The starting design is an 83-residue minibinder that rests its third helix and first strand against its target, an AbiEii/AbiGii toxin family nucleotidyl transferase from Clostridia.

Target sequence: MTWKVLFDRALEVIDAAAIPAGEWTFGGGSALAFRFNHRVSRDVDIFLTDAQLLLLATPRLNTGIAERVSDYEEAASSLKLFFPEGQVDFIVAPHLTKDYFTEEVVCGRRVRVETPVEIVIKKLFYRAEFLKVRDIVDVATVFKHQPEVLLGVASGLLGSRLRSIEWKWSRLEPKYRTEVEELEVQDADLKENTPVLFATFLERLAARIRSSPPPQHRSYSQ

Starting binder: RRRRFFNADDDDSELEALSEEELIALMKELRKRYAAARAAGDSAGALELLRQLFRVIRVYLRRFGRYFRLDADGNFTVVELRR

A model of the two together, with the target as the first chain:
């Protein structure tokens, strides 16, 4: 099942909720797959600027959306909507990079699509100890295509997270060969080279962090 | 247990006729009624009032490009959203 049909469902929800175009971005693994087609991605992640925007979309308070979904799960900072085609997640999380999106045409709609660096930096920053093999593939993909941009941003943001990321990688690396077979990585070279790419990324990140002045982290969602 | 809510005939024509100031007053009134229903233990009434409140909030946002936000203290403020 492709994310494109599910993205049409997400647009229907956004329209029924009256969420303005400036208040959301398309992110996560499917936005990365939109850009690179590097692996199959099945979920759609919509990032929102404000938690109260979730209340515009929740089936509990929006009958037009309630009629469209099979099920939903609601939390303080997220809303998951279940459709026959898959899951759409609305997530409130601050963006971490300055120029965090570009405008793209997705399914016939001009939308804000998060940059490759924003997508993977959020994974590394927020989910360090909980990274999965699919996240390792995503980071390796971005490192392959934009190594200096990714390293530049990561060295300013990930100093406090590097040990956690290294720890998690040490636990994932021995299992990579087995677990990557559960993914549908479209590029055989990427599938084979991801461990070397990710290890190289970490090595160069660590070197930049060691040689830099103490980091000055800033959140753009302040 | 989650439930699907069906409303086949949401008529917003009265809300379209209200001024911005009248919509703000309506949203504040619906919030007050919601709080009273909660305090009275009227869970079904409270839910319906909250649905109506967010229906009006969506109309307000669509018409004026402004969002009716609750702050941490429960006060309503009007916020301009990015376009």
């Amino acid at each position: 099942m492709t994310w494109k049909v599910l993205f049409d469902r997400a647009l229907e929800v956004i329209d029924a909720a009256a969420i303005p175009a400036g208040e959301w971005t398309f992110g996560g693994g499917s936005a990365l797959a939109f850009r690179f087609n590097h692996r199959v991605s099945r979920d759609v992640d919509i990032f929102l600027t404000d938690a109260q925007l979730l209340l515009l979309a929740t089936p509990r308070l929006n009958t037009g959306i309630a009629e469209r979904v099979s099920d939903y799960e609601e939390a303080a900072s997220s809303l998951k909507l279940f459709f026959p085609e898959g899951q759409v997640d609305f997530i409130v999380a601050p963006h971490l990079t300055k120029d965090y999106f570009t405008e793209e045409v997705v399914c016939g709609r001009r939308v804000r699509v998060e940059t490759p660096v924003e997508i993977v930096i959020k994974k590394l920053f927020y989910r360090a100890e909980f990274l999965k093999v699919r996240d390792i593939v995503d980071v390796a993909t971005v490192f392959k295509h934009q190594p200096e941009v990714l390293l530049g941003v990561a060295s300013g943001l990930l100093g406090s997270r590097l040990r956690s990321i290294e720890w998690k990688w040490s636990r994932l690396e021995p299992k990579y060969r087995t677990e990557v077979e559960e993914l549908e990585v479209q590029d055989a070279d990427l599938k084979e080279n991801t461990p070397v790419l990710f290890a190289t990324f970490l090595e160069r990140l660590a070197a930049r962090i060691r040689s830099s002045p103490p980091p000055q982290h800033r959140s753009y969602s302040q | 247990r989650r439930r699907r809510f069906f409303n086949a005939d949401d008529d917003d024509s009265e809300l379209e006729a209200l001024s911005e100031e009248e919509l703000i007053a309506l949203m504040k009134e619906l919030r007050k009624r919601y709080a009273a229903a909660r305090a009275a233990g009227d869970s079904a009434g409270a839910l319906e009032l909250l649905r109506q409140l967010f229906r009006v909030i969506r109309v307000y946002l669509r018409r004026f490009g402004r969002y009716f936000r609750l702050d941490a203290d429960g006060n309503f403020t009007v916020v301009e959203l990015r376009r």

All structures and binding effects here come from computation, not from experiment. Along binder helix 3, Leu50, Arg51, Phe54 and Arg58 cover a hydrophobic patch formed by target Leu55, Leu56 and Leu61, while the binder's own Leu61 and its Leu81 meet target Pro20. On the strand, binder Tyr67 and Leu70 hydrogen-bond to target Gln52, and binder Arg69 forms a salt bridge with target Asp50.

Round 1 mutates binder arginine 4 to tryptophan and arginine 58 to methionine, for a large predicted loss. In the incumbent, the best design so far, Arg4 hydrogen-bonds from a loop to the target backbone at Ala66, Glu67 and Val69, and Arg58 does so at target Leu56 and Leu61. The variant cannot be placed reliably. Methionine cannot donate such bonds, though either mutation could be responsible.

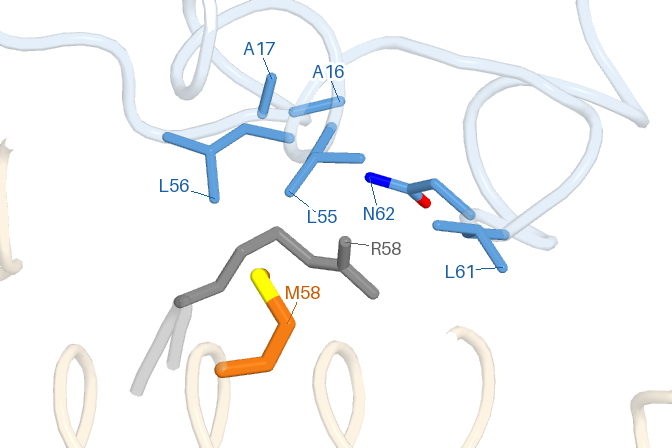
Arginine 58 to methionine near target Ala17, Leu56, Leu61 and Asn62, with the old side chain gray, the new one orange and target residues blue. Each close-up shows one of several predicted models, with close polar atoms joined by dashes; the discussion ignores those that don't recur across predictions.

Round 2 changes binder leucine 61 to lysine and phenylalanine 68 to histidine, and the modelled interaction gets much weaker. The leucine lies against target Pro20, whereas the phenylalanine only grazes target Gln52. No dependable pose emerges, plausibly because a charged side chain is a poor partner for proline's nonpolar ring.

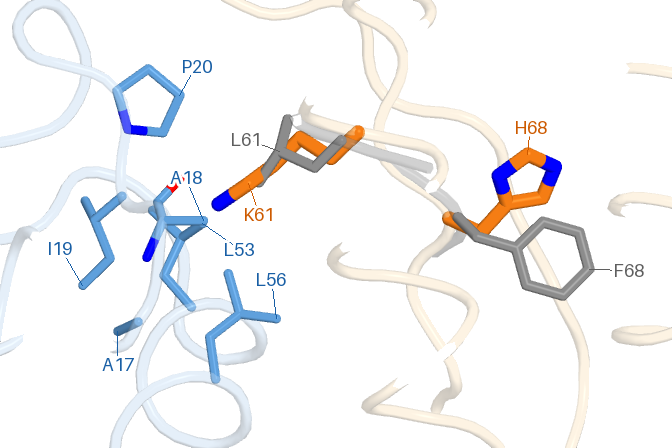
Leucine 61 to lysine and phenylalanine 68 to histidine, overlaid on the incumbent's pose near target Ala18, Pro20, Leu53 and Leu56.

In round 3, phenylalanine 6 to leucine with arginine 69 to phenylalanine is expected to hurt. Binder Phe6 has no lasting contact, but Arg69 pairs with target Asp50 and leans on target Gln52. The variant's placement is uncertain; losing the salt bridge is the likelier cause.

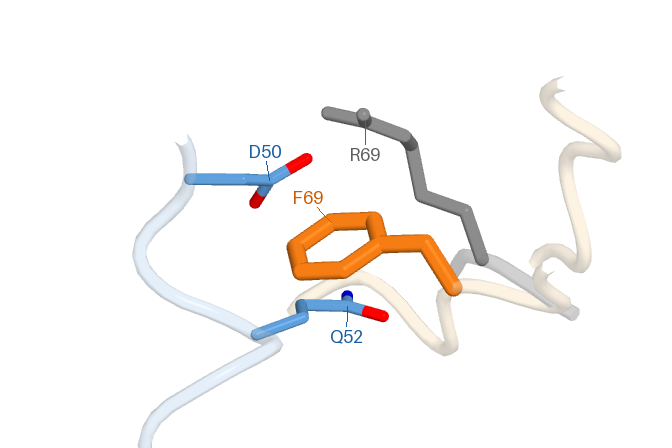
Arginine 69 to phenylalanine, overlaid on the incumbent's pose beside target Asp50 and Gln52.

Round 4, binder leucine 47 to asparagine and leucine 61 to arginine, is far inferior by the score. Leu47, on helix 3, only brushes target Arg60 and Leu61. Once more a charge replaces the leucine facing target Pro20 and no convincing complex results, suggesting that this spot prefers a nonpolar partner, although neither round tests it alone.

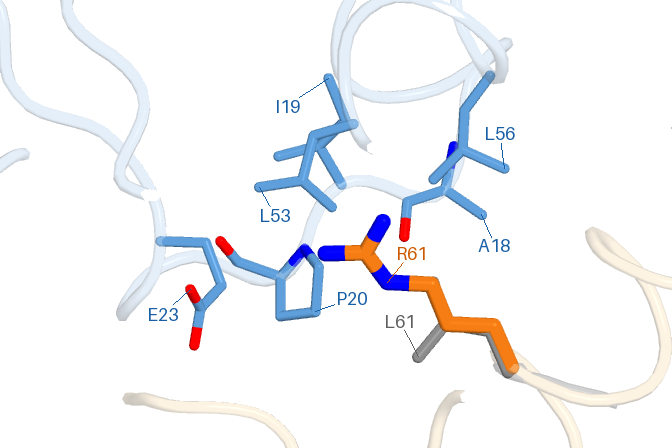
Leucine 61 to arginine, overlaid on the incumbent's pose near target Ala18, Pro20 and Glu23.

Round 5 combines arginine 58 to isoleucine with arginine 82 to phenylalanine and brings a large predicted loss. Binder Arg82, in the tail, hardly reaches target Glu23, so suspicion falls on position 58. There is no trustworthy pose to inspect, but isoleucine, like methionine, cannot replace arginine's hydrogen bonds to the target backbone.

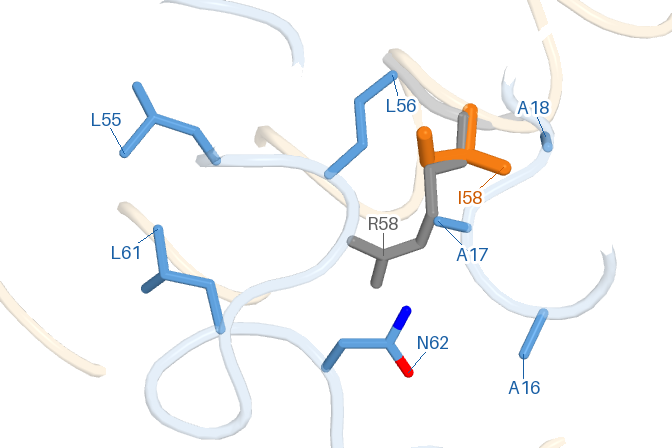
Arginine 58 to isoleucine, overlaid on the incumbent's pose near target Ala17, Leu56, Leu61 and Asn62.

Round 6 mutates leucine 81 to alanine, which is expected to help. The alanine still touches target Pro20. Elsewhere, binder Arg58 gains contact with target Ala18, and binder Tyr67 gains a hydrogen bond to target Asp50 and packing against target Leu53. A smaller side chain in this loop may let its neighbours settle closer. This variant becomes the incumbent.

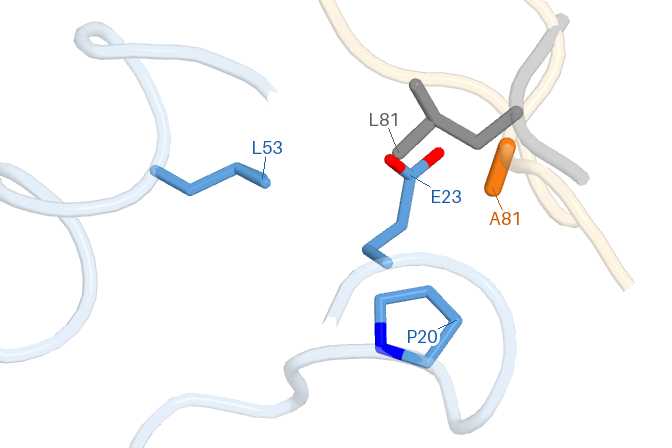
Leucine 81 to alanine, with target Pro20, Glu23 and Leu53.

Round 7, arginine 83 to glutamine, leaves the modelled interaction essentially unchanged. Both residues hydrogen-bond to target Arg112 through their own backbone, which probably makes the side chain unimportant here. The incumbent keeps arginine.

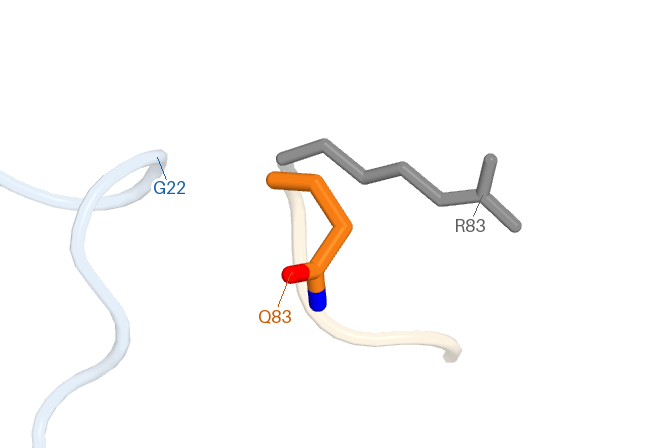
Arginine 83 to glutamine, beside target Gly22.

Round 8 pairs phenylalanine 54 to leucine with tyrosine 67 to phenylalanine, and is expected to hurt badly. Binder Phe54 spans the target's leucine patch, and Tyr67 hydrogen-bonds to target Asp50. Leucine offers less surface and phenylalanine lacks the hydroxyl, so either could explain why the variant finds no clear placement.

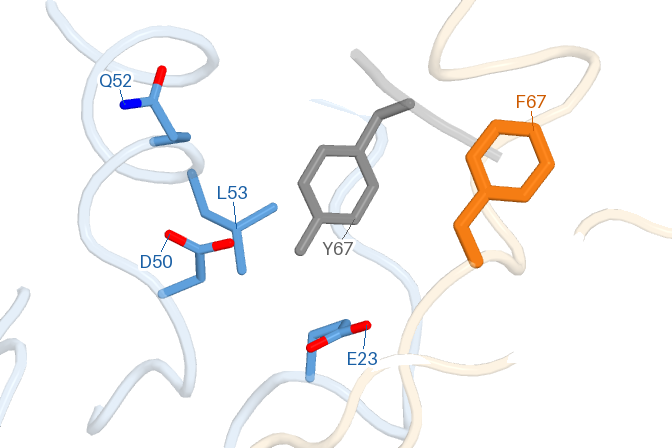
Tyrosine 67 to phenylalanine, overlaid on the incumbent's pose among target Glu23, Asp50, Gln52 and Leu53.

In round 9, leucine 30 to isoleucine is about level by the score. Neither side chain makes a persistent target contact from this position in helix 2, and the mutation is not kept.

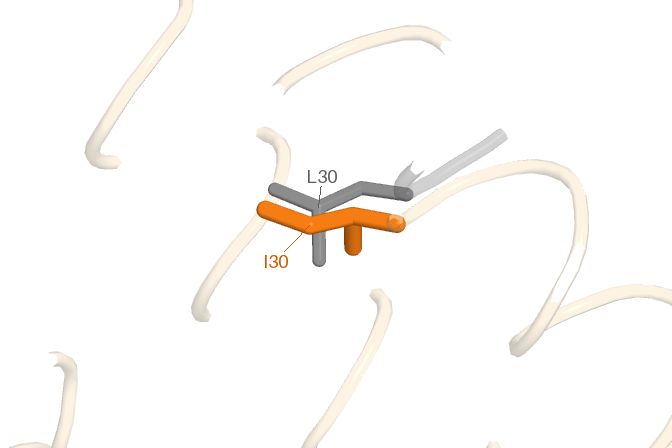
Leucine 30 to isoleucine, with no target residue near enough to draw.

Round 10 changes leucine 50 to aspartate and arginine 82 to asparagine; the predicted loss is large. Binder Leu50 sits against target Leu61, and Arg82 now lies along target Gly22, Glu23 and Thr49, hydrogen-bonding through its backbone. The variant has no reliable pose. A short, charged aspartate may suit the leucine patch poorly, or the tail may lose its packing.

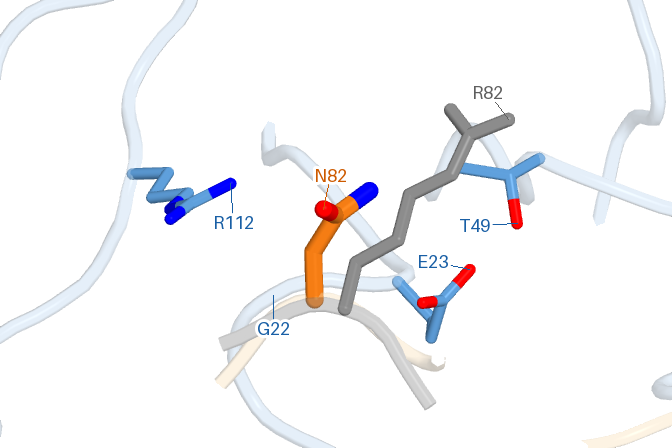
Arginine 82 to asparagine, with target Gly22, Glu23, Thr49 and Arg112.

With round 11, aspartate 11 to serine and leucine 50 to glutamate, the modelled interaction gets stronger. Binder Glu50 keeps the contact with target Leu61 and adds a salt bridge to target Arg60, although binder Arg58 lets go of target Ala18. Loop position 11 makes no regular contact before or after, so glutamate is the likelier contributor. Being a methylene longer than aspartate, it may pack with its stem while its charge reaches the arginine. Both mutations join Ala81 in the incumbent.

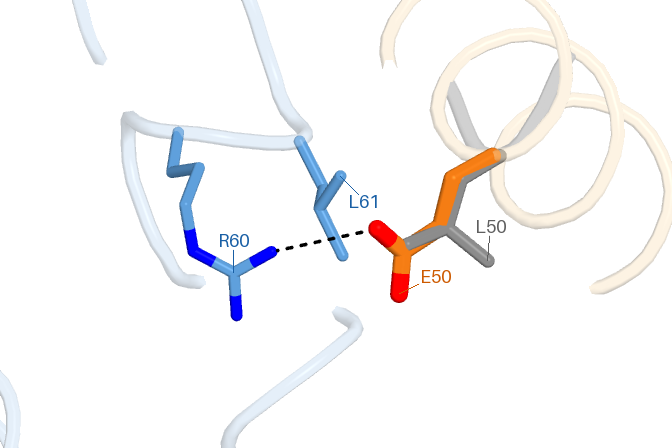
Leucine 50 to glutamate, with target Arg60 and Leu61.

Round 12 tries arginine 83 to glutamine on this new incumbent, with no appreciable predicted change. The backbone bond to target Arg112 persists, and binder Arg58 regains target Ala18 without evident benefit. Arg83 stays.

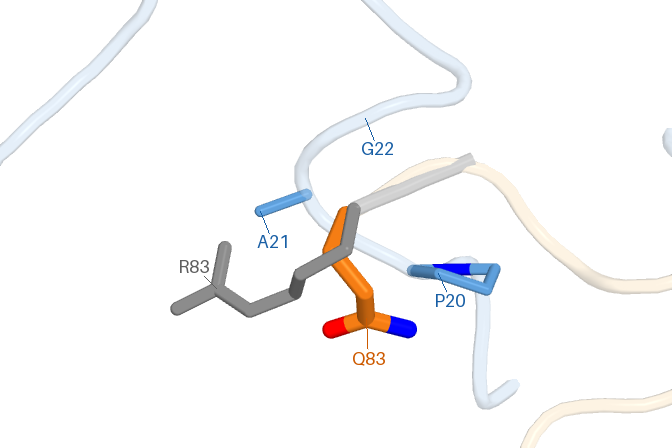
Arginine 83 to glutamine, near target Pro20, Ala21 and Gly22.

Round 13 mutates arginine 51 to aspartate and phenylalanine 54 to tyrosine, giving a predicted gain. Binder Asp51 gives up arginine's hydrogen bond to the backbone of target Arg60 but still touches target Leu61. Tyr54 retains the leucine patch and extends to target Asn62, a polar neighbour that may suit its hydroxylated ring.

The binder also shifts. Its Arg31, on helix 2, now hydrogen-bonds to target Gln52, its Leu53 meets target Leu55, and its Glu50 moves from target Leu61 to Leu55. Binder Arg58 loses its contact with target Ala17 and its bond to the backbone of target Leu56. The gain may therefore reflect the new seating as a whole. Both mutations are carried forward.

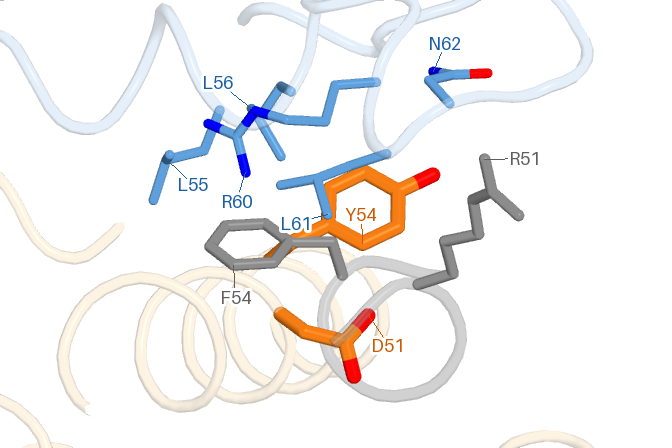
Phenylalanine 54 to tyrosine and arginine 51 to aspartate, with target Leu55, Leu56, Arg60, Leu61 and Asn62.

Round 14, arginine 4 to lysine plus arginine 83 to glutamine, is far inferior by the score. By now binder Arg4 has no stable contact and Arg83 only skims target Ala21; neither replacement holds on to the target. Elsewhere, target Gln52 loses its hydrogen bonds with binder Arg31 and Tyr67 and its packing with binder Ile57. That may account for the loss, but the local contacts do not explain how these mutations cause it.

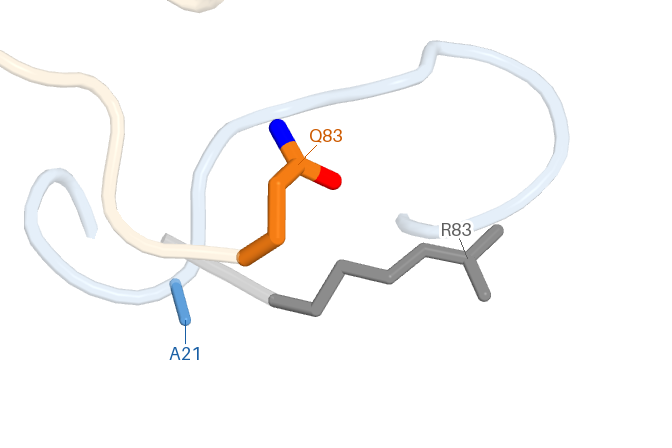
Arginine 83 to glutamine, beside target Ala21.

Round 15 returns tyrosine 54 to phenylalanine, and the modelled interaction gets much weaker. The ring keeps target Leu56, Leu61 and Asn62 but leaves target Leu55. As the pose moves, binder Tyr67 loses its hydrogen bond to target Gln52 and binder Leu70 its packing on target Asp50 and Gln52, although binder Arg31 gains contact with that glutamine. This single mutation isolates the hydroxyl's value in this incumbent. With no hydrogen bond to the target seen for it, its role may be to favor the seating.

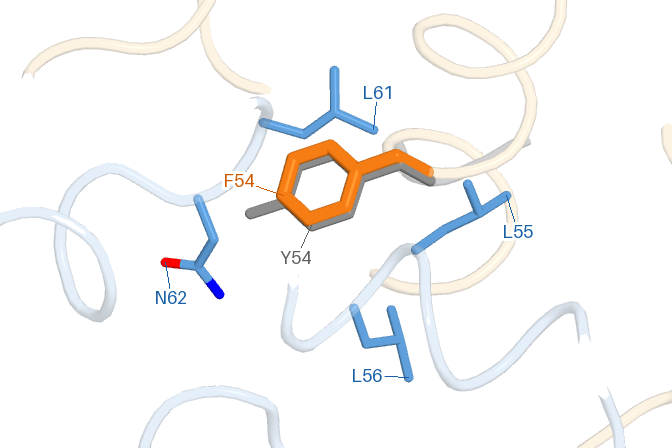
Tyrosine 54 to phenylalanine, with target Leu55, Leu56, Leu61 and Asn62.

In round 16, aspartate 51 to lysine together with tyrosine 54 to phenylalanine is expected to hurt. Binder Lys51 still touches target Leu61, while Phe54 loses target Asn62. The contacts largely revert to those before round 13: binder Arg58 recovers its old partners, but Arg31 releases target Gln52, and Glu50 and Leu53 leave target Leu55. The predicted loss is smaller than with phenylalanine alone, so a long, positive residue at 51 may suit the older arrangement.

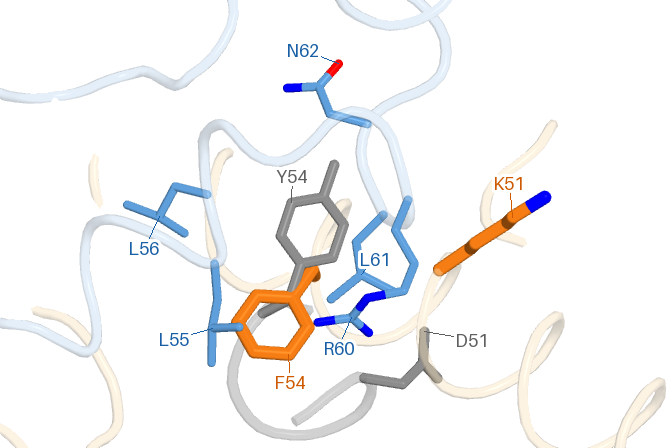
Tyrosine 54 to phenylalanine and aspartate 51 to lysine, with target Leu55, Leu56, Arg60, Leu61 and Asn62.

Round 17 changes aspartate 51 to phenylalanine, a large predicted loss. The ring touches target Leu61 as aspartate does, but the binder moves: its Glu50 and Leu53 come off target Leu55, and its Ile57 off target Gln52. New contacts, including hydrogen bonds from binder Tyr54 to target Asn62 and binder Tyr67 to target Glu23, apparently do not compensate. Even beside a leucine, added hydrophobic bulk can seemingly pull a helix out of a better position.

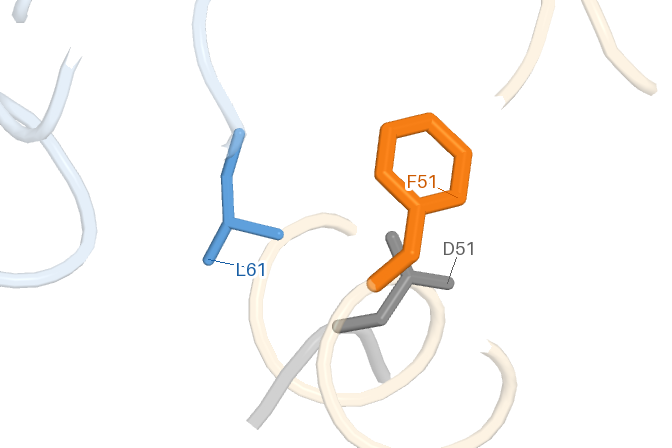
Aspartate 51 to phenylalanine, beside target Leu61.

The best design overall is the incumbent from round 13, far superior to the start by the score and with a confidently predicted interface. It carries aspartate 11 to serine, leucine 50 to glutamate, arginine 51 to aspartate, phenylalanine 54 to tyrosine and leucine 81 to alanine.

Final binder: RRRRFFNADDSDSELEALSEEELIALMKELRKRYAAARAAGDSAGALELEDQLYRVIRVYLRRFGRYFRLDADGNFTVVEARR

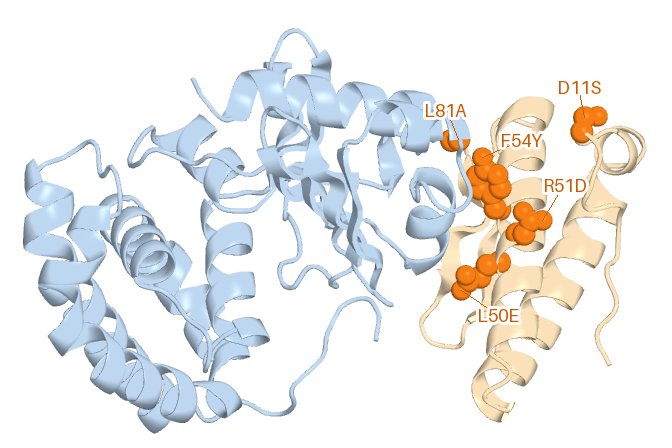
The whole final complex, with the target pale blue, the binder pale orange and side chains that differ from the start as orange spheres.

The predictions favor a binder whose helix covers the target's leucine patch and engages its polar rim. Tyrosine at binder position 54 has the clearest support, with nonpolar Leu53 and Ile57 packing alongside. Glutamate at 50 reaches target Arg60, and aspartate at 51 is preferred to an aromatic ring. Against target Pro20, the models favor nonpolar binder residues, leucine at 61 and a small alanine at 81. Target Gln52 and Asp50 form a polar anchor, served by binder Arg31, Tyr67 and the strand backbone at 68 and 70, while binder Arg69 and Arg82 pair with target Glu23 and Glu103 respectively.

The predictions argue against removing the hydroxyl at binder position 54, placing phenylalanine at 51, or loosening the hold on target Gln52 and Leu55. Less firmly, since these mutations come only in pairs, they disfavor a positive charge at binder position 61, aspartate at 50, phenylalanine at 67, and hydrophobic replacements for the arginines at 58 and 69.